The surface covered by this antibody Fv is a mostly helical patch on its target, a SiaC family regulatory phosphoprotein domain-containing protein from a Flavobacteriales bacterium. All structures and binding effects here are computed, not measured, and may be mistaken.

Target sequence: MEPLFIQGTQNTPEFNFDVENLFIVLTGHSKISKTNDFYQKITKYITEIEKIRPIRLEIEFNLNTICRNSKRGILFLLMRIKEIQMNINTEVKINWLYKPNNELVKAIGEDLEYMVMIPIHLKPIKKNSSPALELEESF

Starting design: VH: EVQLVESGGGLVQPGGSLRLSCAASGYSKRGYRINWVRQAPGKGLEWVGWIITDNGATTYAADFKRRFTFSLDTSKSTAYLQMNSLRAEDTAVYYCAKSPALDDDDVLWLDVWGQGTLVTVSS VL: DIQLTQSPSSLSASVGDRVTITCSASQDIGNNSNWYQQKPGKAPKVLIYFARFLASGVPSRFSGSGSGTDFTLTISSLQPEDFATYYCQQSNDSPVTFGQGTKVEIK

Predicted structure:
Amino acid sequence: MEPLFIQGTQNTPEFNFDVENLFIVLTGHSKISKTNDFYQKITKYITEIEKIRPIRLEIEFNLNTICRNSKRGILFLLMRIKEIQMNINTEVKINWLYKPNNELVKAIGEDLEYMVMIPIHLKPIKKNSSPALELEESF
Amino acid sequence: EVQLVESGGGLVQPGGSLRLSCAASGYSKRGYRINWVRQAPGKGLEWVGWIITDNGATTYAADFKRRFTFSLDTSKSTAYLQMNSLRAEDTAVYYCAKSPALDDDDVLWLDVWGQGTLVTVSS
Amino acid sequence: DIQLTQSPSSLSASVGDRVTITCSASQDIGNNSNWYQQKPGKAPKVLIYFARFLASGVPSRFSGSGSGTDFTLTISSLQPEDFATYYCQQSNDSPVTFGQGTKVEIK
């Protein structure tokens, strides 16, 4: 199976699939247009992962911004992952990272979990708290 | 889980007005959309539009935008469909139906439906 | 607007038969197709969402498939309680649209 790395931009996430550990990471900003195919590419690539019949698949979302088109793209990606879990009984773990002060990203993760009906593990990021929290800690 | 009950249907003359109610009961973790869908006798389903329970934002199918208005009374957990300038072709069973709300205009599947209320527009 | 065309418009089948209903979209809607069952005098209820997934409490004899523009609802072994009209619906774009319906009659 070919590894896949997509370099991030200001508007599209970095995508990395660690083939040895069966671990997918999306990182950065997701502010895509309606016609952008970033999530379609990833979803097609996930079909190739199904062919190797993994016992486990772990996926981590570390996104700072998520636009409407991205929410829809991520929903379709997660539905495809759910389909793989049903088809080949793969153990799927989905991690959703968010900054503590980013209630929008946290809420998107909660909405997606509700809609997909598979567990999404919401994980607050501990690196460099919000500026307000950092000021509190220095005192 | 949310349950929906429509009311306010009845017989009305052409050119008249009628207000339908969609009373919601039960719990939802998130805001959702109340969709209005109608079905003329012997015909299929036709989407009228939706209102978001969190903020009152609305979207209407083009054919209804001028004559139909959605509103909310959050204190009663009730959505309303105000129908004005009614015509014979508006004769239908009117359903309200819940769909999940993302934070924009997406309508997904309609997972909870009310029983419907009949509107008859006839001389 | 996205148009959905169902086929057939109606059918008659015997208990135990395999029934297949198709839905064609006027443009690519990905997996954003949903299926509803409506019995006479009742509200519709969702059977299949996102082209493939069974709604809660729906019997496993129902299944959905397809993507892009062509979608299928299958009843693997028709039961007497499956007498109903079936609708497909797209959730890809506003306005929401439904197919014209398929009436399934039990002989």
């Amino acid at each position: 199976m070919e590894p896949l790395f997509i370099q991030g931009t200001q508007n599209t996430p970095e995508f990395n699939f660690d083939v040895e550990n069966l671990f997918i990471v999306l990182t950065g900003h997701s502010k895509i247009s309606k016609t952008n195919d970033f999530y379609q590419k990833i979803t097609k690539y996930i079909t190739e992962i199904e062919k190797i019949r993994p016992i486990r698949l772990e996926i981590e979302f570390n996104l700072n911004t998520i636009c409407r088109n991205s929410k829809r793209g991520i929903l379709f990606l997660l539905m495809r992952i759910k389909e793989i879990q049903m088809n080949i009984n793969t153990e799927v773990k989905i991690n959703w990272l968010y900054k503590p002060n980013n209630e929008l990203v946290k809420a998107i993760g909660e909405d997606l979990e509700y809609m997909v009906m598979i567990p999404i593990h919401l994980k607050p990021i501990k690196k460099n708290s919000s500026p307000a929290l950092e000021l509190e800690e220095s005192f | 889980e949310v349950q929906l009950v429509e009311s306010g249907g009845g017989l009305v003359q052409p050119g008249g007005s009628l207000r339908l109610s969609c009373a919601a009961s039960g719990y939802s973790k998130r805001g959702y959309r109340i969709n209005w869908v109608r079905q003329a006798p012997g015909k299929g389903l036709e989407w009228v539009g939706w209102i978001i329970t969190d903020n009152g934002a609305t979207t209407y199918a083009a054919d209804f935008k001028r004559r139909f208005t959605f509103s909310l009374d959050t204190s009663k957990s009730t959505a309303y469909l105000q129908m004005n300038s009614l015509r014979a072709e508006d004769t239908a069973v009117y359903y309200c139906a819940k769909s999940p709300a993302l934070d924009d205009d997406d309508v997904l599947w309609l997972d909870v439906w009310g029983q419907g209320t009949l509107v008859t527009v006839s001389s | 607007d996205i148009q959905l065309t169902q086929s057939p418009s109606s059918l008659s089948a015997s208990v135990g038969d395999r029934v297949t209903i198709t839905c064609s979209a006027s443009q690519d809607i990905g997996n954003n197709s949903n299926w509803y069952q409506q019995k006479p005098g009742k509200a519709p209820k969702v059977l299949i969402y996102f082209a493939r997934f069974l709604a809660s409490g729906v019997p496993s004899r129902f299944s959905g498939s397809g993507s892009g523009t062509d979608f299928t609802l299958t009843i693997s072994s028709l039961q007497p309680e499956d007498f109903a009209t079936y609708y497909c619906q797209q959730s890809n774009d506003s306005p929401v649209t439904f197919g014209q319906g398929t009436k399934v009659e039990i002989k």

The patch includes basic R68, K71 and R72, acidic E110 and D111, and the largely hydrophobic L75, F76, M79, Y114, M115 and M117. Numbering is sequential along each chain, not an antibody scheme. Each design modifies the working design, the best one up to that point.

## Design 1

Problem: What does heavy-chain L102->F do in CDR-H3?

Solution: Predicted affinity is higher, and this becomes the working design. Leucine touches target K71 and M115, while phenylalanine holds only M115, and heavy-chain D106 stops resting against target R72. These contacts do not explain the gain.

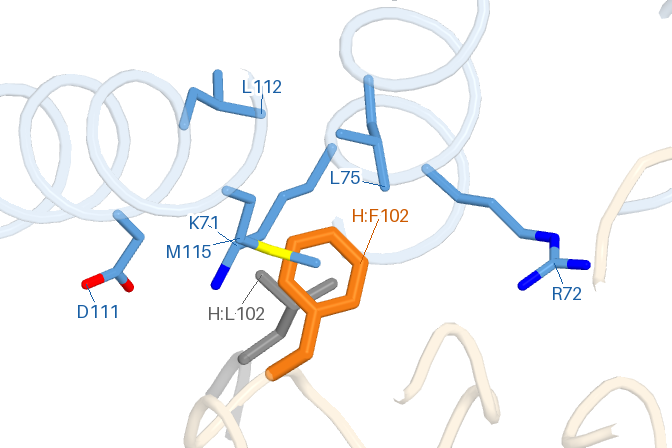
Heavy-chain L102->F near target K71 and M115, with the old side chain gray, the new one orange and target residues blue. Only one of the repeated predictions is pictured each time, with dashes for its possible hydrogen bonds; the text follows the consensus of the predictions, so the two can differ.

## Design 2

Problem: How does heavy-chain P100->I, in the same loop, fare?

Solution: The change is predicted to be beneficial and is kept. Proline meets only target Y114; isoleucine also reaches D111 and M115. Heavy-chain F102 gains a backbone hydrogen bond to target K71 and contact with L112, and heavy-chain D103 pairs with target R72. Despite some losses elsewhere, replacing the rigid proline may let the loop settle better.

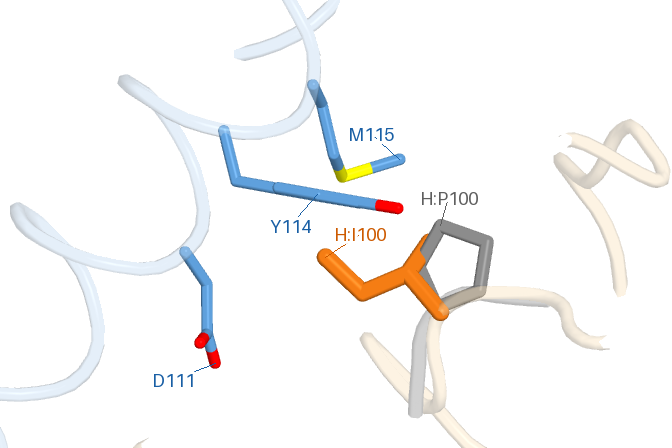
Heavy-chain P100->I beside target D111, Y114 and M115.

## Design 3

Problem: What follows from heavy-chain F102->Q?

Solution: By the model, this design is less likely to bind, so F102 stays. The ring nestles among target K71, L75, D111, L112 and M115, whereas glutamine only grazes K71 and M115. A polar side chain probably fills this largely hydrophobic hollow poorly.

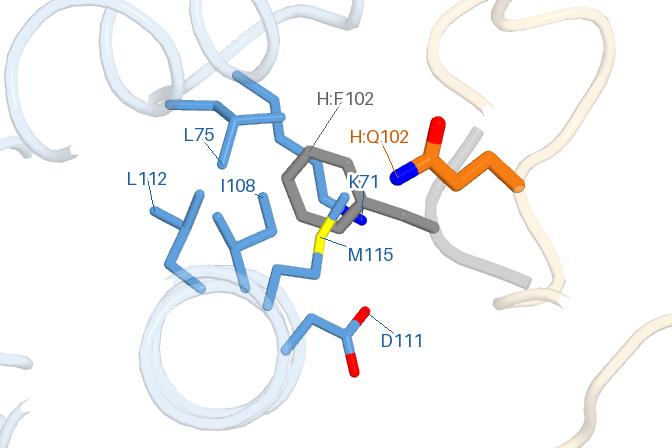
Heavy-chain F102->Q among target K71, L75, L112 and M115.

## Design 4

Problem: What is the effect of heavy-chain I100->R?

Solution: Predicted affinity is lower, and isoleucine remains. Arginine hydrogen-bonds to the backbone of target Y114 and reaches M117, but leaves D111. Salt bridges from heavy-chain K29 to target E110 and heavy-chain D103 to target R72 disappear, suggesting that the long, charged side chain unsettles its neighbors.

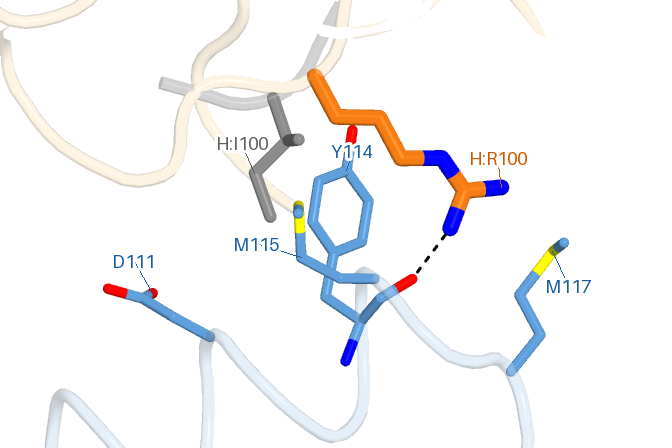
Heavy-chain I100->R beside target Y114, M115 and M117.

## Design 5

Problem: What happens with heavy-chain D54->N and V107->I?

Solution: The pair is predicted to be neutral and is not adopted. Position 54, in CDR-H2, has no lasting target contact either way. In CDR-H3, valine touches target L75 and F76, while isoleucine finds no steady partner here.

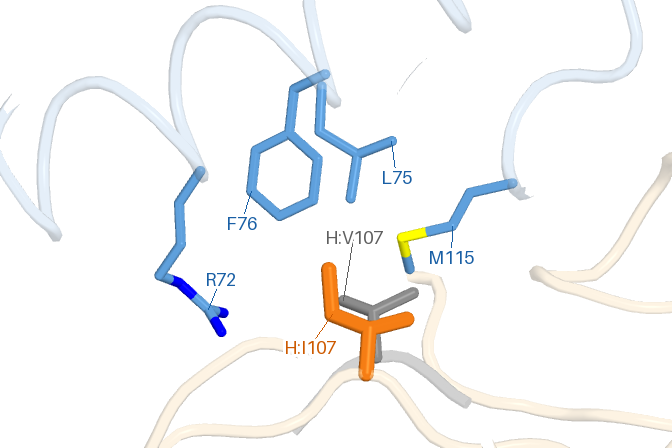
Heavy-chain V107->I near target L75 and F76.

## Design 6

Problem: How do light-chain F50->D and S56->D affect CDR-L2?

Solution: Predicted affinity falls sharply, and both are discarded. F50 had rested against target F76 and M79, and S56 had brushed M117; now the antibody cannot be placed reliably. Charge beside hydrophobic residues is a plausible cause, though neither change is tested alone.

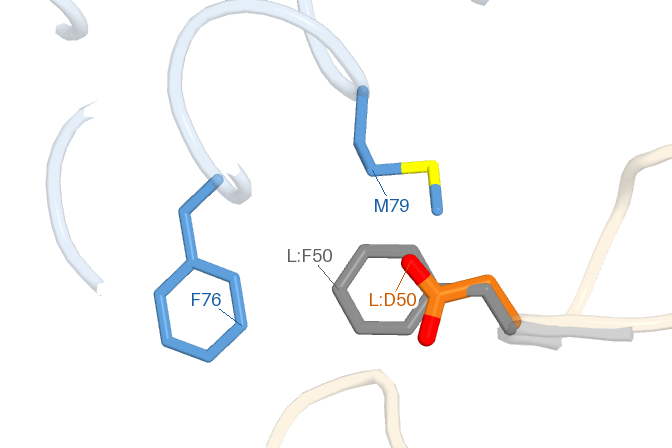
Light-chain F50->D, laid onto the earlier pose, near target F76 and M79.

## Design 7

Problem: What comes of heavy-chain I100->E with light-chain F50->W?

Solution: Together they are predicted to be deleterious and are dropped. Glutamate hydrogen-bonds to target Y114 but gives up D111 and M115, while heavy-chain K98 and F102 lose their hydrogen bonds to the target. Tryptophan keeps target F76 and M79 and adds L75. An acid near target D111 may be the trouble, but the effects cannot be separated.

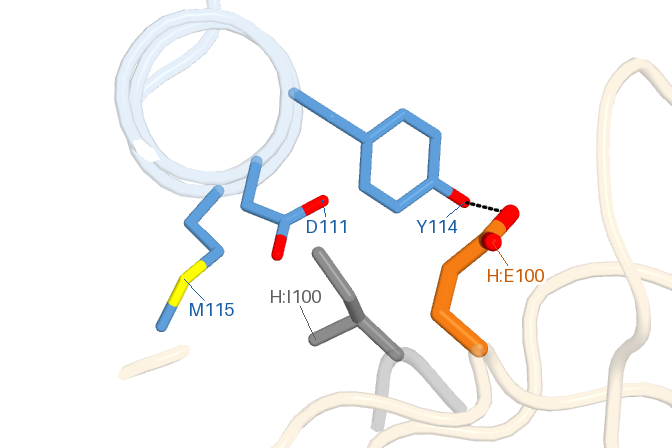
Heavy-chain I100->E beside target D111, Y114 and M115.

## Design 8

Problem: What do heavy-chain G31->P and light-chain A55->M do?

Solution: The model finds binding more likely, and both are carried forward. Position 31, in CDR-H1, stays off the target. In CDR-L2, methionine reaches target M117, which alanine does not, and heavy-chain D103 and D105 gain contacts with target R68. The added hydrophobic contact may help, as might a loop stiffened by proline.

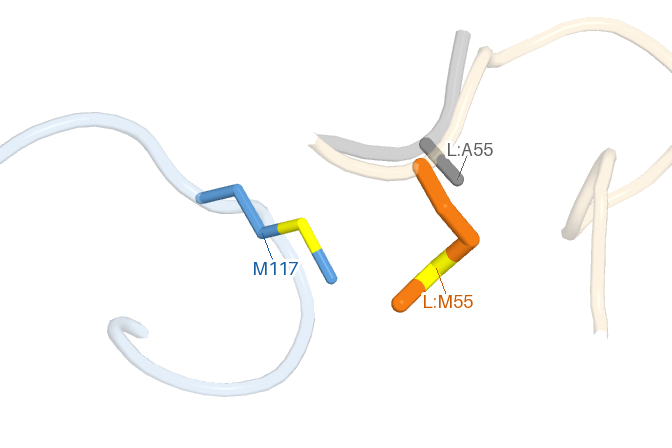
Light-chain A55->M beside target M117.

## Design 9

Problem: How do heavy-chain F102->Q and D105->N fare with light-chain F50->E?

Solution: They are predicted to be strongly deleterious, and the working design stands. No dependable binding pose emerges. The changes remove the ring in the hollow, D105's salt bridge to target R68, and the ring against target L75, F76 and M79. Only F102->Q has been unfavorable on its own.

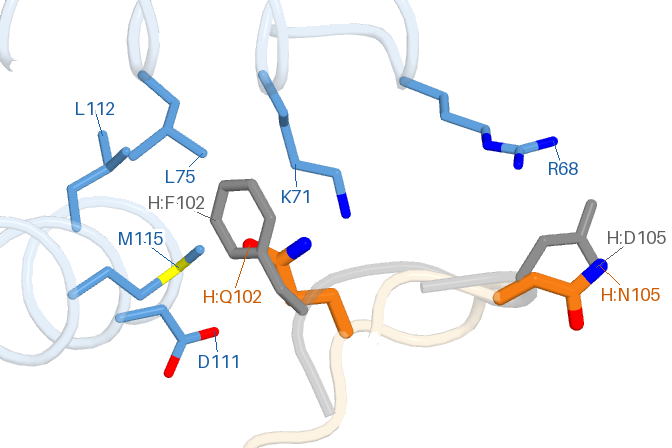
Heavy-chain F102->Q and D105->N, laid onto the earlier pose, near target R68, K71 and M115.

## Design 10

Problem: What results from heavy-chain F102->M with light-chain F53->N?

Solution: Predicted affinity is far lower, so neither is kept. F102 had filled the hollow, and F53, in CDR-L2, had covered target M79, K82, E83 and M86. Without them the model cannot settle on a placement, perhaps because flexible methionine and small, polar asparagine cannot replace broad rings.

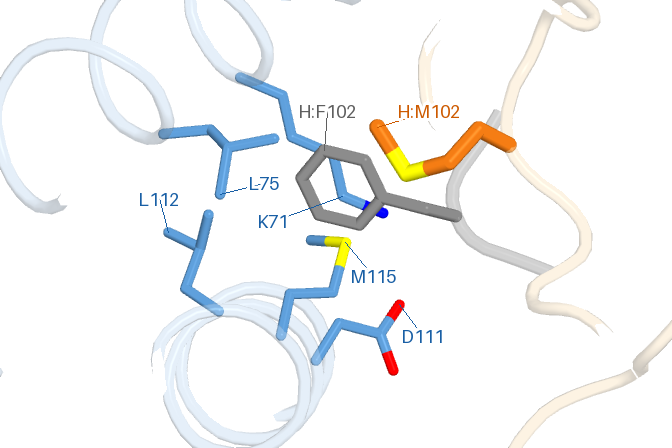
Heavy-chain F102->M among target K71, L75, L112 and M115.

## Design 11

Problem: What does heavy-chain V107->I do alongside light-chain N31->I?

Solution: This pair is predicted to be beneficial and joins the working design. Neither old residue has a steady contact at this stage. Heavy-chain I107 now meets target R72, L75, F76 and M115, and light-chain I31, in CDR-L1, meets F76. Hydrophobic coverage seems to outweigh lost contacts with target R68. Since V107->I was part of a neutral pair in design 5, context may matter.

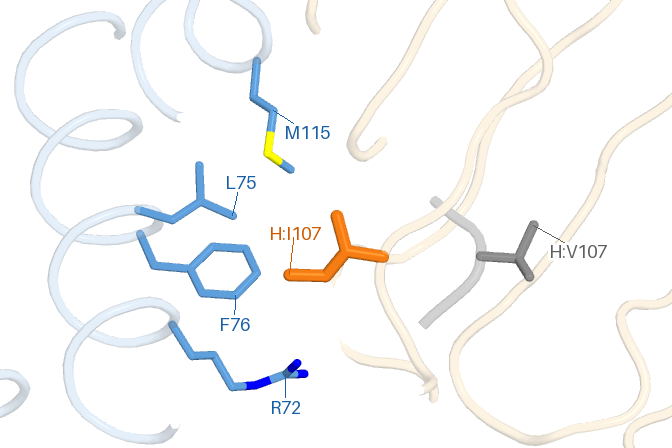
Heavy-chain V107->I near target R72, L75, F76 and M115, with the old binder laid onto the new pose.

## Design 12

Problem: What follows from heavy-chain R30->G and I100->G?

Solution: The design is much less likely to bind, by the model, and is set aside with its pose uncertain. R30, in CDR-H1, had touched target A107 and formed a salt bridge with D111; I100 had covered target D111, Y114 and M115. Glycine offers no side chain for either job and may loosen both loops.

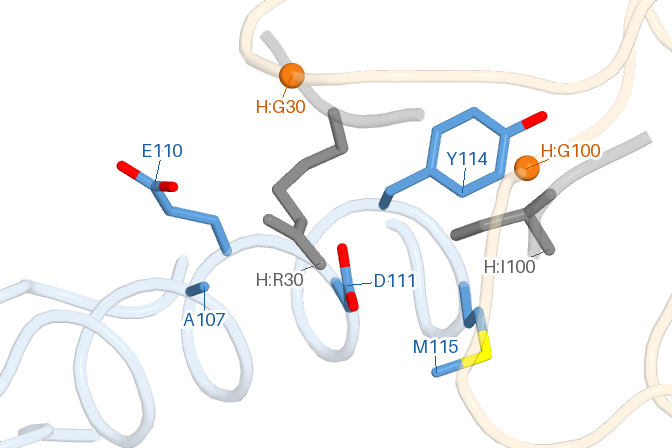
Heavy-chain R30->G and I100->G near target A107, D111, Y114 and M115.

## Design 13

Problem: How does heavy-chain I107->M fare with light-chain F50->I?

Solution: Predicted affinity drops, and the working design is unchanged. Position 107 retains only target M115, and position 50 only M79. Both let go of target L75 and F76, which suggests that shape matters as well as hydrophobicity.

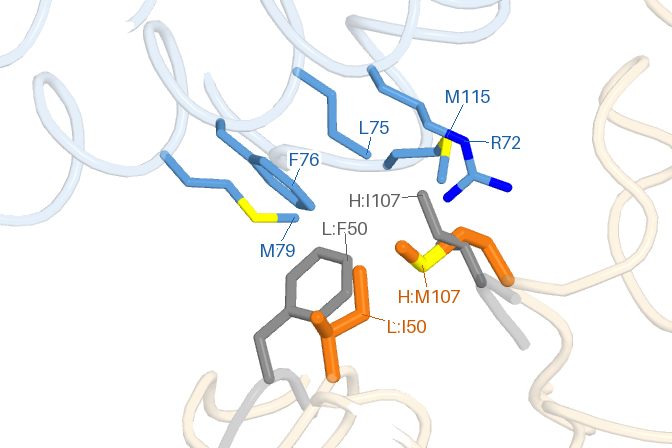
Heavy-chain I107->M and light-chain F50->I around target L75, F76, M79 and M115.

## Design 14

Problem: What is the effect of light-chain G30->N?

Solution: Predicted affinity is about the same, and glycine stays. Neither residue at this CDR-L1 position engages the target, and heavy-chain I107 slips off target L75 at no evident cost.

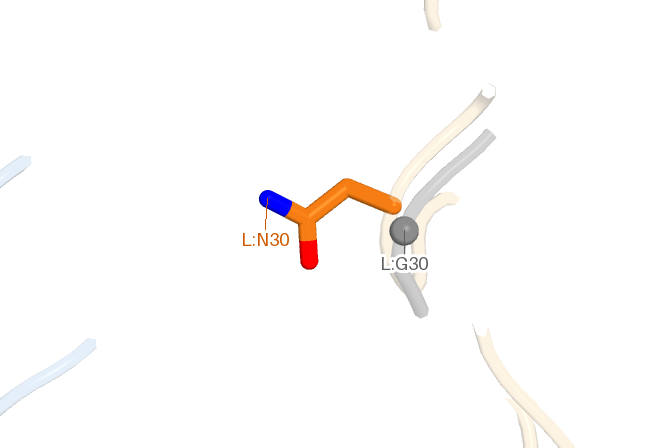
Light-chain G30->N, with no target residue close enough to draw.

## Design 15

Problem: What happens with heavy-chain R30->D?

Solution: The change is predicted to be highly deleterious, so arginine remains. Its salt bridge to target D111 gives way to a negative charge near both E110 and D111, and heavy-chain K98 loses its hydrogen bond to target Y114. Repulsion replacing attraction is the likely cause.

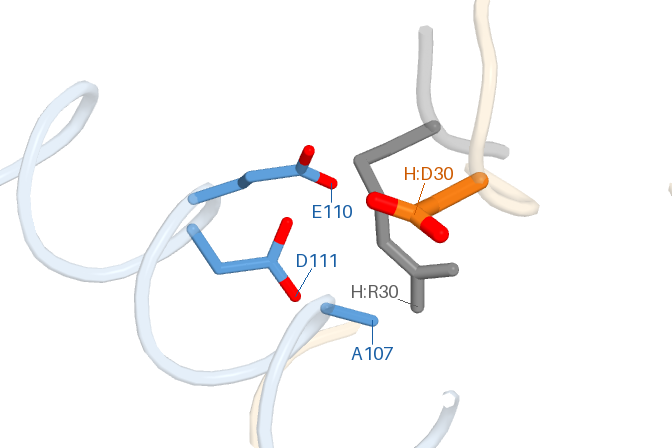
Heavy-chain R30->D near target E110 and D111.

## Design 16

Problem: What comes of heavy-chain K29->S with light-chain N32->V and R52->S?

Solution: Predicted affinity rises, and all three are kept. Valine, in CDR-L1, sits against target F76, which asparagine only skims. The serines give up K29's faint contact with target E110 and R52's salt bridge to target E83. Those contacts appear dispensable here, and better coverage of F76 may supply the gain.

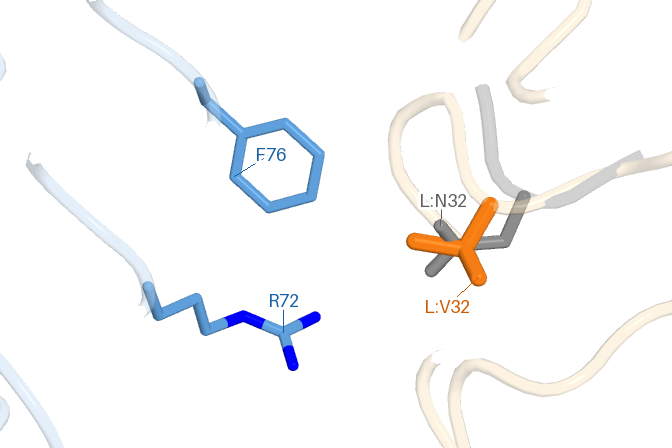
Light-chain N32->V beside target R72 and F76.

## Design 17

Problem: What does heavy-chain L108->G do in CDR-H3?

Solution: Binding becomes more likely, by the model, and the change is kept. Leucine has no steady target contact, and glycine just brushes target M115. However, heavy-chain D104 gains a salt bridge to target R68, and the backbone of light-chain N92 hydrogen-bonds to target R72. Removing bulk may let the loops seat better.

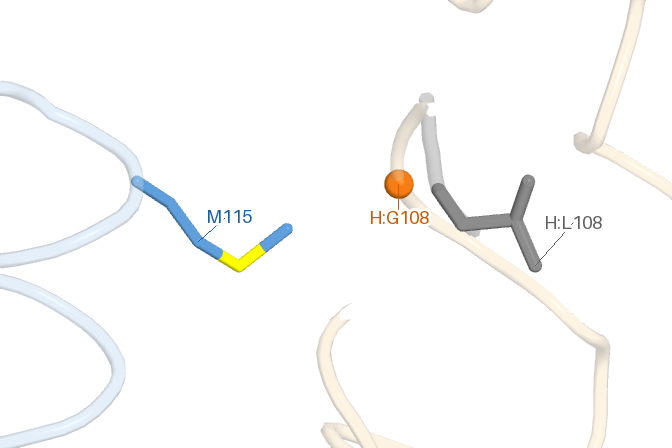
Heavy-chain L108->G near target M115.

## What this target wants

Design 17 is the best overall, with a confidently modelled interface and far higher predicted affinity than the start.

Final design: VH: EVQLVESGGGLVQPGGSLRLSCAASGYSSRPYRINWVRQAPGKGLEWVGWIITDNGATTYAADFKRRFTFSLDTSKSTAYLQMNSLRAEDTAVYYCAKSIAFDDDDIGWLDVWGQGTLVTVSS VL: DIQLTQSPSSLSASVGDRVTITCSASQDIGIVSNWYQQKPGKAPKVLIYFASFLMSGVPSRFSGSGSGTDFTLTISSLQPEDFATYYCQQSNDSPVTFGQGTKVEIK

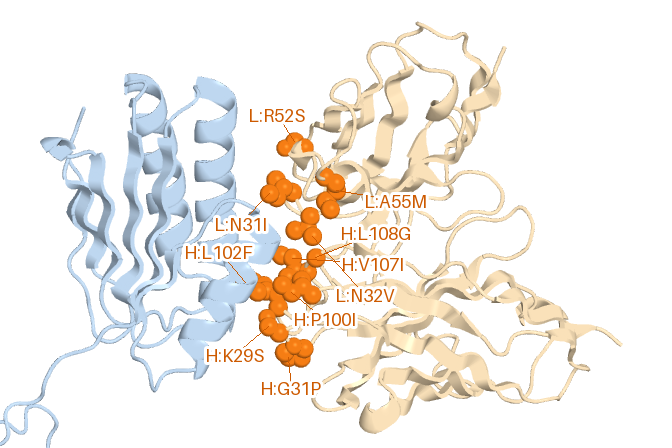
The final complex, with the target pale blue, the binder pale orange and side chains that differ from the start as orange spheres.

The predictions favor broad hydrophobic coverage. On the heavy chain, that means phenylalanine at 102 among target L75, L112 and M115, and isoleucine at 100 against Y114 and M115. Target F76 suits branched side chains at heavy-chain 107 and light-chain 31 and 32. Light-chain Y49, F50 and F53 cover target M79, while light-chain M55 reaches M117. Several of these preferences rest on combined changes.

Around this core, the predictions favor complementary charge: heavy-chain R30 opposite target D111, and heavy-chain D103 and D104 opposite target R72 and R68. Glycine is preferred to leucine at heavy-chain 108. They disfavor an acid at heavy-chain 30, charge at heavy-chain 100, glutamine at heavy-chain 102, and combinations that strip the aromatic rings from light-chain 50 or 53.